The target is a flavodoxin-like domain-containing protein from Thermotogae. The site considered here spans strand, loop and helix residues and offers a 75-residue minibinder a mix of hydrophobic side chains, charges and backbone groups.

Target sequence: MESNNQKKVLVVYYSYDNSTKTIAEMIANETGADLFELVPLEESGGKRVKYMWEGESVIMNPNPRLKAIPDKMEDYDLIFFGTPVWAMSYAPPFESLLNSTRLYGKNVALFCTHEGLMGIVFQEMINKLKDNKIVGTIDFYDPVGSGIEYAAKAGRNWARHVLKSVIEP

Starting binder sequence: VVDLELTEEQARRIVAAYREHRRELKRSGRPNPAVERAARDTIEALEESGLVRYVRGFLYLFEQYDPPFYEELLR

Predicted starting complex, target first:
Amino acid sequence: MESNNQKKVLVVYYSYDNSTKTIAEMIANETGADLFELVPLEESGGKRVKYMWEGESVIMNPNPRLKAIPDKMEDYDLIFFGTPVWAMSYAPPFESLLNSTRLYGKNVALFCTHEGLMGIVFQEMINKLKDNKIVGTIDFYDPVGSGIEYAAKAGRNWARHVLKSVIEP
Amino acid sequence: VVDLELTEEQARRIVAAYREHRRELKRSGRPNPAVERAARDTIEALEESGLVRYVRGFLYLFEQYDPPFYEELLR
Repeated sequence: MESNNQKKVLVVYYSYDNSTKTIAEMIANETGADLFELVPLEESGGKRVKYMWEGESVIMNPNPRLKAIPDKMEDYDLIFFGTPVWAMSYAPPFESLLNSTRLYGKNVALFCTHEGLMGIVFQEMINKLKDNKIVGTIDFYDPVGSGIEYAAKAGRNWARHVLKSVIEP
Repeated sequence: VVDLELTEEQARRIVAAYREHRRELKRSGRPNPAVERAARDTIEALEESGLVRYVRGFLYLFEQYDPPFYEELLR
């Protein structure tokens, strides 16, 4: 009767490859969350910044237009945000999302994928989300390597604990 | 470093200080190629975007891996 039927969960993520996406999917499956991918639009005339990820150059506007943003984020009880670490911070789609979003009084959990240097990704996201309760953070090293399934399993276990902390404060 | 409120002028000064002394850092055999790559990539993103969070990320690298240089960059 009182299970997680009463908690609405959302996972919002950006992924260039399958690293962050796989983890986001595992978190959503474990928590029953709605899953939302941020998709930056390709722009021919805006600023073009080179970001490095897994030996590749990724060219992206640092404030890209997004195909969509999540509807009615205020209706969720717990929101997960997941990003790769680019240039020691969150990826550009989160710049666009967090600048366009006014979110207050929500339980928020953060996850990231990185190549060995996490930088200040969580501190910068927390700064943008300071009117909310940060209920957990987790990072995942080596997003492209053969360890992605291991990282995804750790993400499920973490997400279960985070959700439990929201259900049973 | 995450609490720093930086102006554009302070950010430009920090970038200039880094570029002036970058060769000395590499020549001294300072150490971590991953840190050097991260610094280069982050400063490039800062210069192309103008976003202050890239300055903080850049400074964080030196706060962690070369504190004396970090202190010099903030002077």

All structures and binding changes here come from a model's predictions, not from measurements. Every substitution is in the binder, and each trial is compared with the baseline, the best design so far.

## Trial 1

Problem: Binder Thr42, in helix 2, rests against target Ala87 and Met88. Loop residue Leu51 grazes target Pro62, and Gly57, in helix 3, grazes target Met88 and Ile120. What does Thr42Ala+Leu51Asp+Gly57Ala do?

Solution: The modelled interface deteriorates sharply, and the binder cannot be placed with confidence. A methyl group may crowd the space beside Gly57, though the lost hydroxyl at 42 or new charge at 51 could also be responsible.

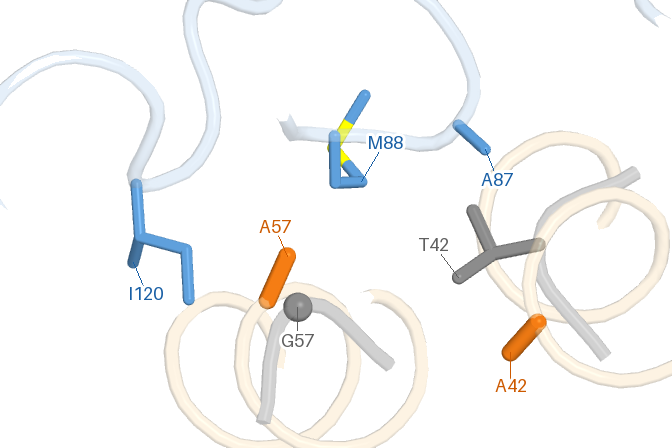
Gly57Ala and Thr42Ala are overlaid on the baseline pose near target Ala87, Met88 and Ile120, with old side chains gray, new ones orange and target residues blue. Dashes in these pictures mark polar contacts in a single prediction; only those that persist from model to model count as bonds in the text.

## Trial 2

Problem: Glu48, in helix 2, touches target Val49 and hydrogen-bonds to the backbone of target Lys50. Tyr65, in helix 3, contacts target Leu117. How does Glu48Val+Tyr65Ile fare?

Solution: Predicted binding is essentially unchanged, and the baseline stays. Val48 contacts target Lys47 and Val49, while Ile65 has no stable partner. Binder Glu44 loses its salt bridge to target Lys50, and binder Arg53 gains a hydrogen bond to target Tyr90. Gains and losses may cancel, or the lost contacts may matter little.

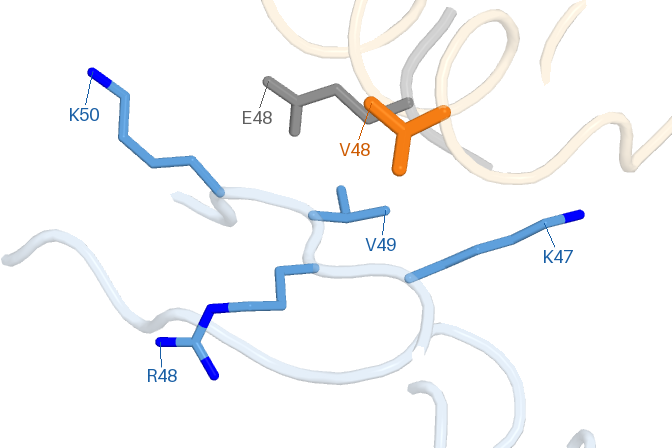
Glu48Val is shown with target Lys47, Arg48, Val49 and Lys50.

## Trial 3

Problem: In helix 3, Arg56 forms a salt bridge with target Glu124, and Tyr60 lies against target Gly119 and Ile120. What follows from Arg56Ala+Tyr60Asn?

Solution: The variant ranks far lower and has no reliable pose. Alanine cannot pair with a charge, and asparagine lacks a broad ring to cover the target surface. Either loss could explain the result.

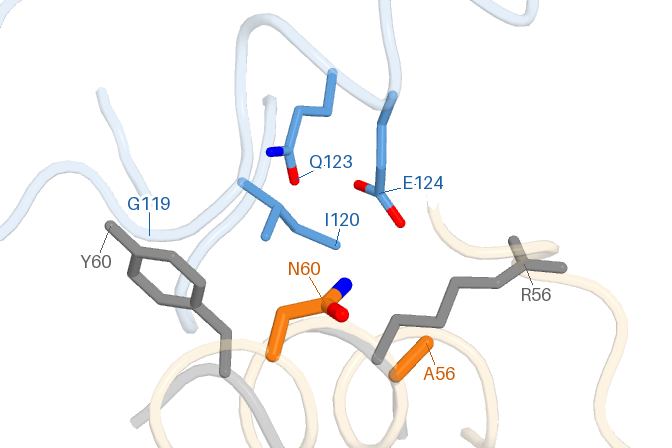
Tyr60Asn and Arg56Ala are shown with target Gly119, Ile120, Gln123 and Glu124.

## Trial 4

Problem: Gly57 lightly touches target Met88 and Ile120, while Leu61, a turn further along helix 3, leans on Met88. What is the effect of Gly57Leu+Leu61Asn?

Solution: The pair is predicted to impair binding severely, leaving the pose uncertain. Leucine may be too bulky at 57, and a polar amide at 61 is probably a poor partner for methionine.

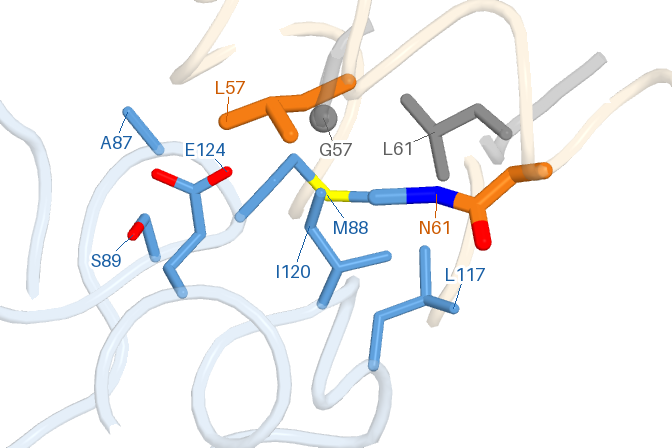
Leu61Asn and Gly57Leu are shown with target Ala87, Met88, Ser89, Leu117, Ile120 and Glu124.

## Trial 5

Problem: Thr42 contacts target Ala87 and Met88, Leu51 brushes target Pro62, and Phe62, in the binder's helix 3, has no stable target partner. How does Thr42Ser+Leu51Gln+Phe62Tyr compare?

Solution: Predicted binding is improved, and all three substitutions enter the baseline. Ser42 hydrogen-bonds to the backbone of target Ala87. Gln51 does the same with target Pro62 and also touches target Glu95. Tyr62 still lacks a partner. Binder Tyr54 gains contact with target Ser89, while the Glu44 salt bridge disappears. Neutral hydrogen-bond donors plausibly suit these backbone groups, but no substitution can be credited alone.

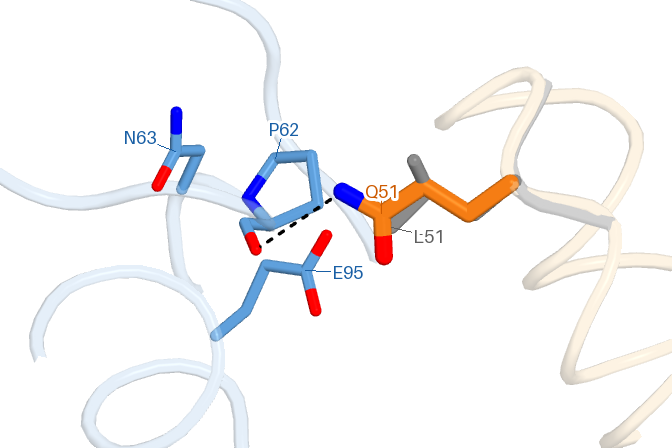
Leu51Gln is shown with target Pro62, Asn63 and Glu95.

## Trial 6

Problem: Loop residue Val2 contacts target Ile120 and Gln123, and Glu48 touches target Val49. Ser49, in helix 2, meets target Pro62 and hydrogen-bonds through its backbone to target Lys47. What does Val2Thr+Glu48Ile+Ser49Ala do?

Solution: The variant is expected to be a weaker binder. Thr2 and Ala49 keep the old contacts, and Ile48 adds packing and a backbone hydrogen bond with target Lys47. Binder Tyr54 loses touch with target Ser89, but these contacts do not clearly explain the decline.

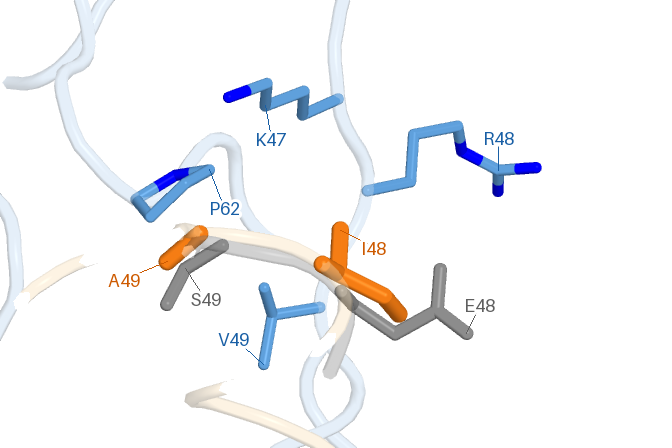
Glu48Ile and Ser49Ala are shown with target Lys47, Arg48, Val49 and Pro62.

## Trial 7

Problem: Arg13 and Ala17 sit in helix 1, and neither makes lasting contact with the target. What happens with Arg13Ala+Ala17Ile?

Solution: The modelled interface deteriorates greatly, and no dependable pose emerges. Target contacts offer no explanation. One possibility is that the substitutions disturb the packing of the binder's own helices.

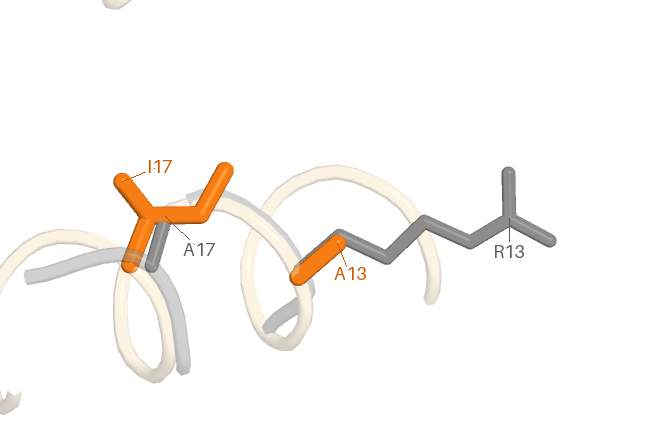
Ala17Ile and Arg13Ala are overlaid on the baseline pose, with no target residue close enough to draw.

## Trial 8

Problem: Ala38, in helix 2, contacts target Met88. Ser49 has its backbone hydrogen bond to target Lys47 and touches target Pro62, while Tyr65 now only grazes target Leu117. How does Ala38Thr+Ser49Pro+Tyr65Phe fare?

Solution: Predicted binding is much reduced, and the binder's placement is uncertain. Proline lacks a backbone NH and could distort the end of helix 2, while threonine may crowd target Met88. The trial cannot separate these effects from that of Phe65.

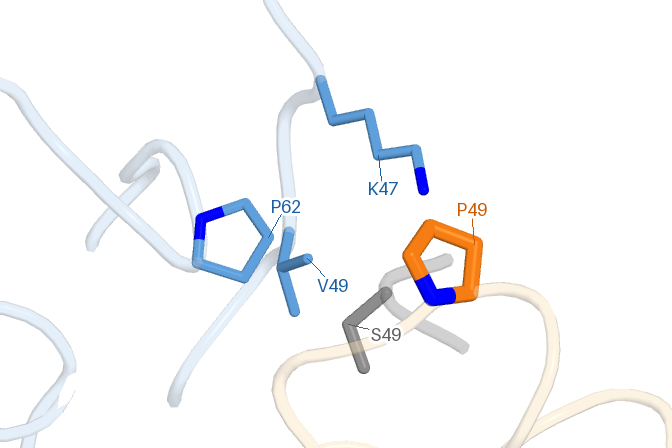
Ser49Pro is overlaid on the baseline pose near target Lys47, Val49 and Pro62.

## Trial 9

Problem: Glu48 touches target Val49, Arg56 pairs with target Glu124, and Phe58, in helix 3, has no consistent target contact. What follows from Glu48Phe+Arg56Tyr+Phe58Leu?

Solution: This variant ranks much lower, without a trustworthy pose. Like alanine in trial 3, tyrosine removes the positive charge at 56, which suggests the salt bridge matters. The other substitutions may contribute too.

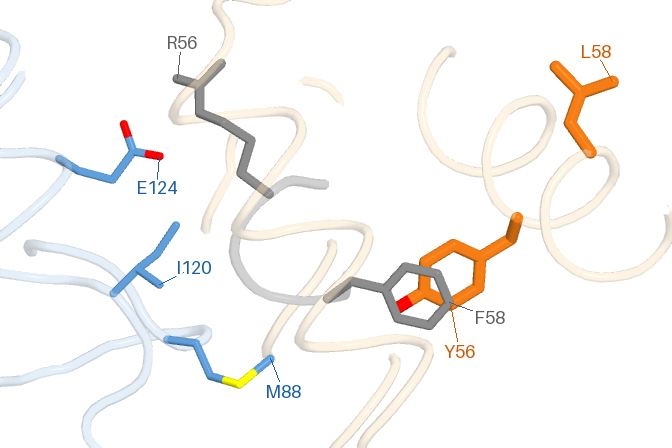
Phe58Leu and Arg56Tyr are overlaid on the baseline pose near target Met88, Ile120 and Glu124.

## Trial 10

Problem: Asp41, in helix 2, lies against target Met52. Ser49 touches target Pro62 and makes a backbone hydrogen bond to target Lys47. What is the effect of Asp41Ser+Ser49Thr?

Solution: The pair is predicted to impair binding substantially. Ser41 only skims target Lys50, Met52 and Ala87. Thr49 still meets Pro62 but loses the hydrogen bond. Binder Gln51 also loses its bond to target Pro62, and binder Tyr54 its contact with target Ser89. A branched side chain at 49 may displace the neighboring loop, although weaker packing at 41 could also matter.

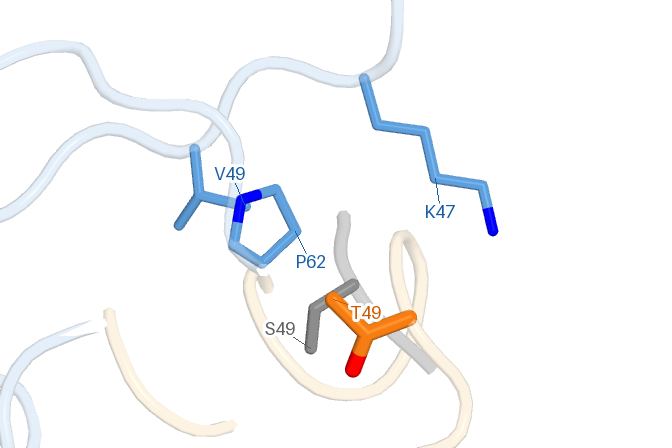
Ser49Thr is shown with target Lys47, Val49 and Pro62.

## Trial 11

Problem: Ser42 hydrogen-bonds to the backbone of target Ala87, and Glu48 contacts target Val49. How does Ser42Asp+Glu48Arg compare?

Solution: A far weaker binder is expected, and the model settles on no convincing pose. Aspartate cannot normally donate a hydrogen bond to a backbone carbonyl, and arginine brings positive charge near target Lys47, Arg48 and Lys50. Either could be unfavorable.

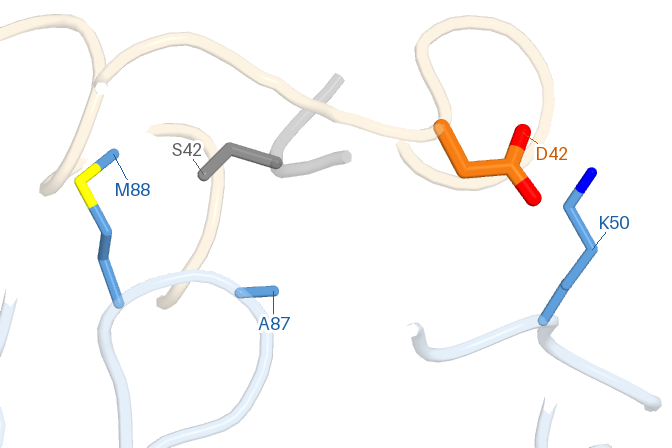
Ser42Asp is overlaid on the baseline pose near target Lys50, Ala87 and Met88.

## Trial 12

Problem: In helix 2, Ala34 makes glancing contact with target Leu117, and Leu46 has no regular target partner. What does Ala34Glu+Leu46Phe do?

Solution: The modelled interface improves, and both substitutions join the baseline. Neither new side chain holds a stable contact with the target, so the contacts do not explain the gain. Better support for helix 2 within the binder is one possibility.

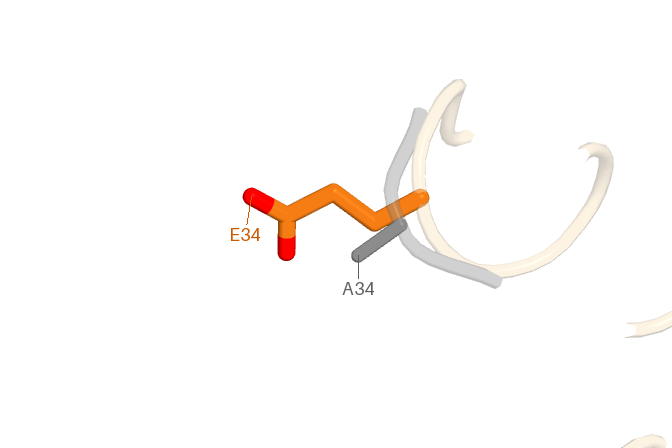
Ala34Glu is shown, with no target residue close enough to draw.

## Trial 13

Problem: Tyr54, in helix 3, hydrogen-bonds to target Tyr51 and nestles against that residue, Ala87 and Ser89. Tyr60 covers target Gly119 and Ile120. What happens with Tyr54Leu+Tyr60Leu?

Solution: Predicted binding is greatly reduced. Leu54 retains only target Ala87, and Leu60 only target Ile120. Binder Ala45 now presses against target Tyr51, but binder Ser49 loses its backbone hydrogen bond. Leucine is hydrophobic, yet apparently cannot replace the reach of the rings or the hydroxyl at 54.

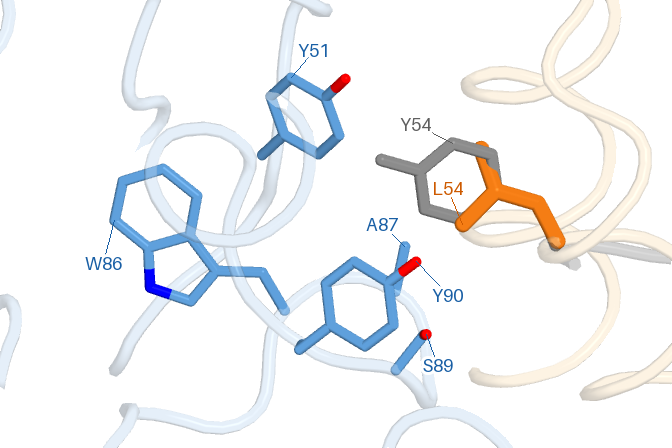
Tyr54Leu is shown with target Tyr51, Trp86, Ala87, Ser89 and Tyr90.

## Trial 14

Problem: Ser42 bonds to the backbone of target Ala87, and Glu48 touches target Val49. Arg53, in helix 3, forms a salt bridge with target Glu95, hydrogen-bonds to target Ser89 and the Tyr90 backbone, and lies against Tyr90. How does Ser42Trp+Glu48Arg+Arg53Pro fare?

Solution: It ranks far lower, with no credible placement. Proline cannot reproduce arginine's polar network, tryptophan probably overfills position 42, and Arg48 again adds positive charge near a basic stretch of the target. Their shares of the loss are unknown.

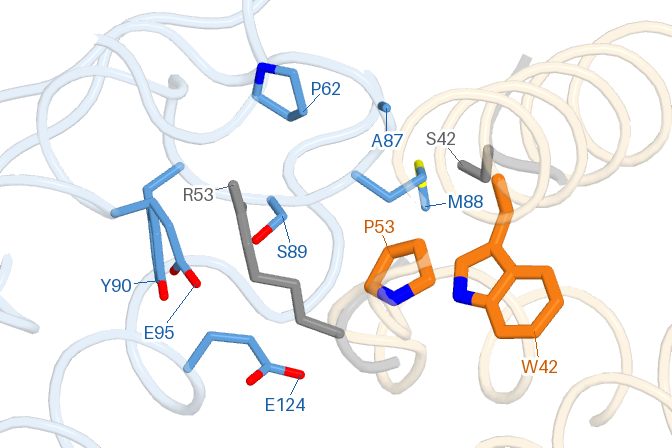
Arg53Pro and Ser42Trp are overlaid on the baseline pose near target Pro62, Ala87, Met88, Ser89, Tyr90, Glu95 and Glu124.

## Trial 15

Problem: Ala45, in helix 2, brushes target Val49, Tyr51 and Ala87. Gly57 grazes target Met88 and Ile120, and Tyr60 covers target Gly119 and Ile120. What follows from Ala45Ile+Gly57Ile+Tyr60Ile?

Solution: The modelled interface deteriorates markedly. Ile45 fits against target Val49 and Tyr51, and Ile57 against target Met88 and Ile120, while Ile60 keeps only Ile120. Binder Ser42 and Ser49 lose their hydrogen bonds, and binder Arg53 trades its bond to the target Tyr90 backbone for another to that residue. The added bulk may hold the helices away from their polar partners.

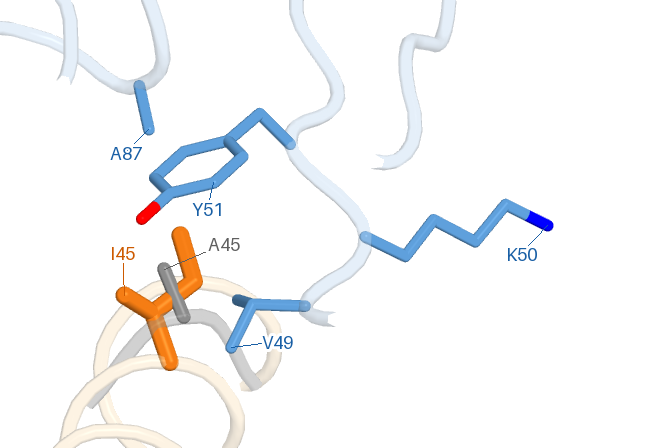
Ala45Ile is shown with target Val49, Lys50, Tyr51 and Ala87.

## The resulting design

The best design comes from trial 12 and carries Ala34Glu+Thr42Ser+Leu46Phe+Leu51Gln+Phe62Tyr. It ranks far higher than the start, and its predicted interface is confident.

Final binder sequence: VVDLELTEEQARRIVAAYREHRRELKRSGRPNPEVERAARDSIEAFEESGQVRYVRGFLYLYEQYDPPFYEELLR

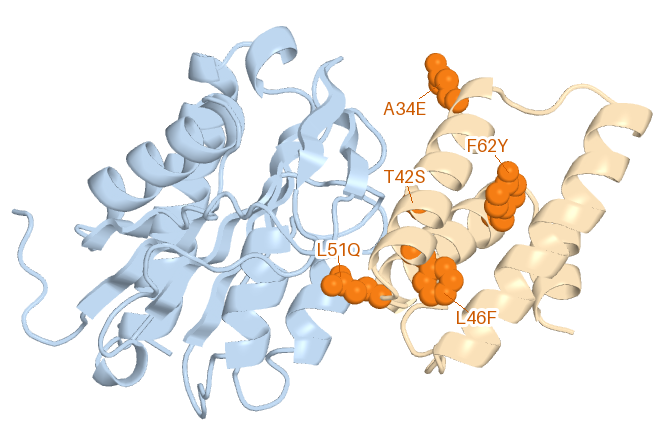
The whole final complex is shown with the target pale blue, the binder pale orange and side chains that differ from the start as orange spheres.

Because substitutions came in groups, each positional preference is an inference. In helix 3, the predictions favor arginine at 53 and 56, facing target Glu95 and Glu124, and tyrosine at 54 and 60, against target Tyr51 and Ile120. Hydrophobic Leu61 and Val2 cover target Met88 and Ile120, respectively. Ser42, Ser49 and Gln51 supply hydrogen bonds to target Ala87, Lys47 and Pro62, suggesting small polar residues at 42 and 49 and a longer neutral donor at 51.

The predictions favor keeping Gly57 and Ala45 small, along with retaining Glu34, Phe46 and Tyr62 despite their lack of stable target contacts. They argue against charge or bulk at 42, arginine at 48, proline at 49 or 53, aliphatic replacements for Tyr54 and Tyr60, and assuming that a residue away from the target is free to change.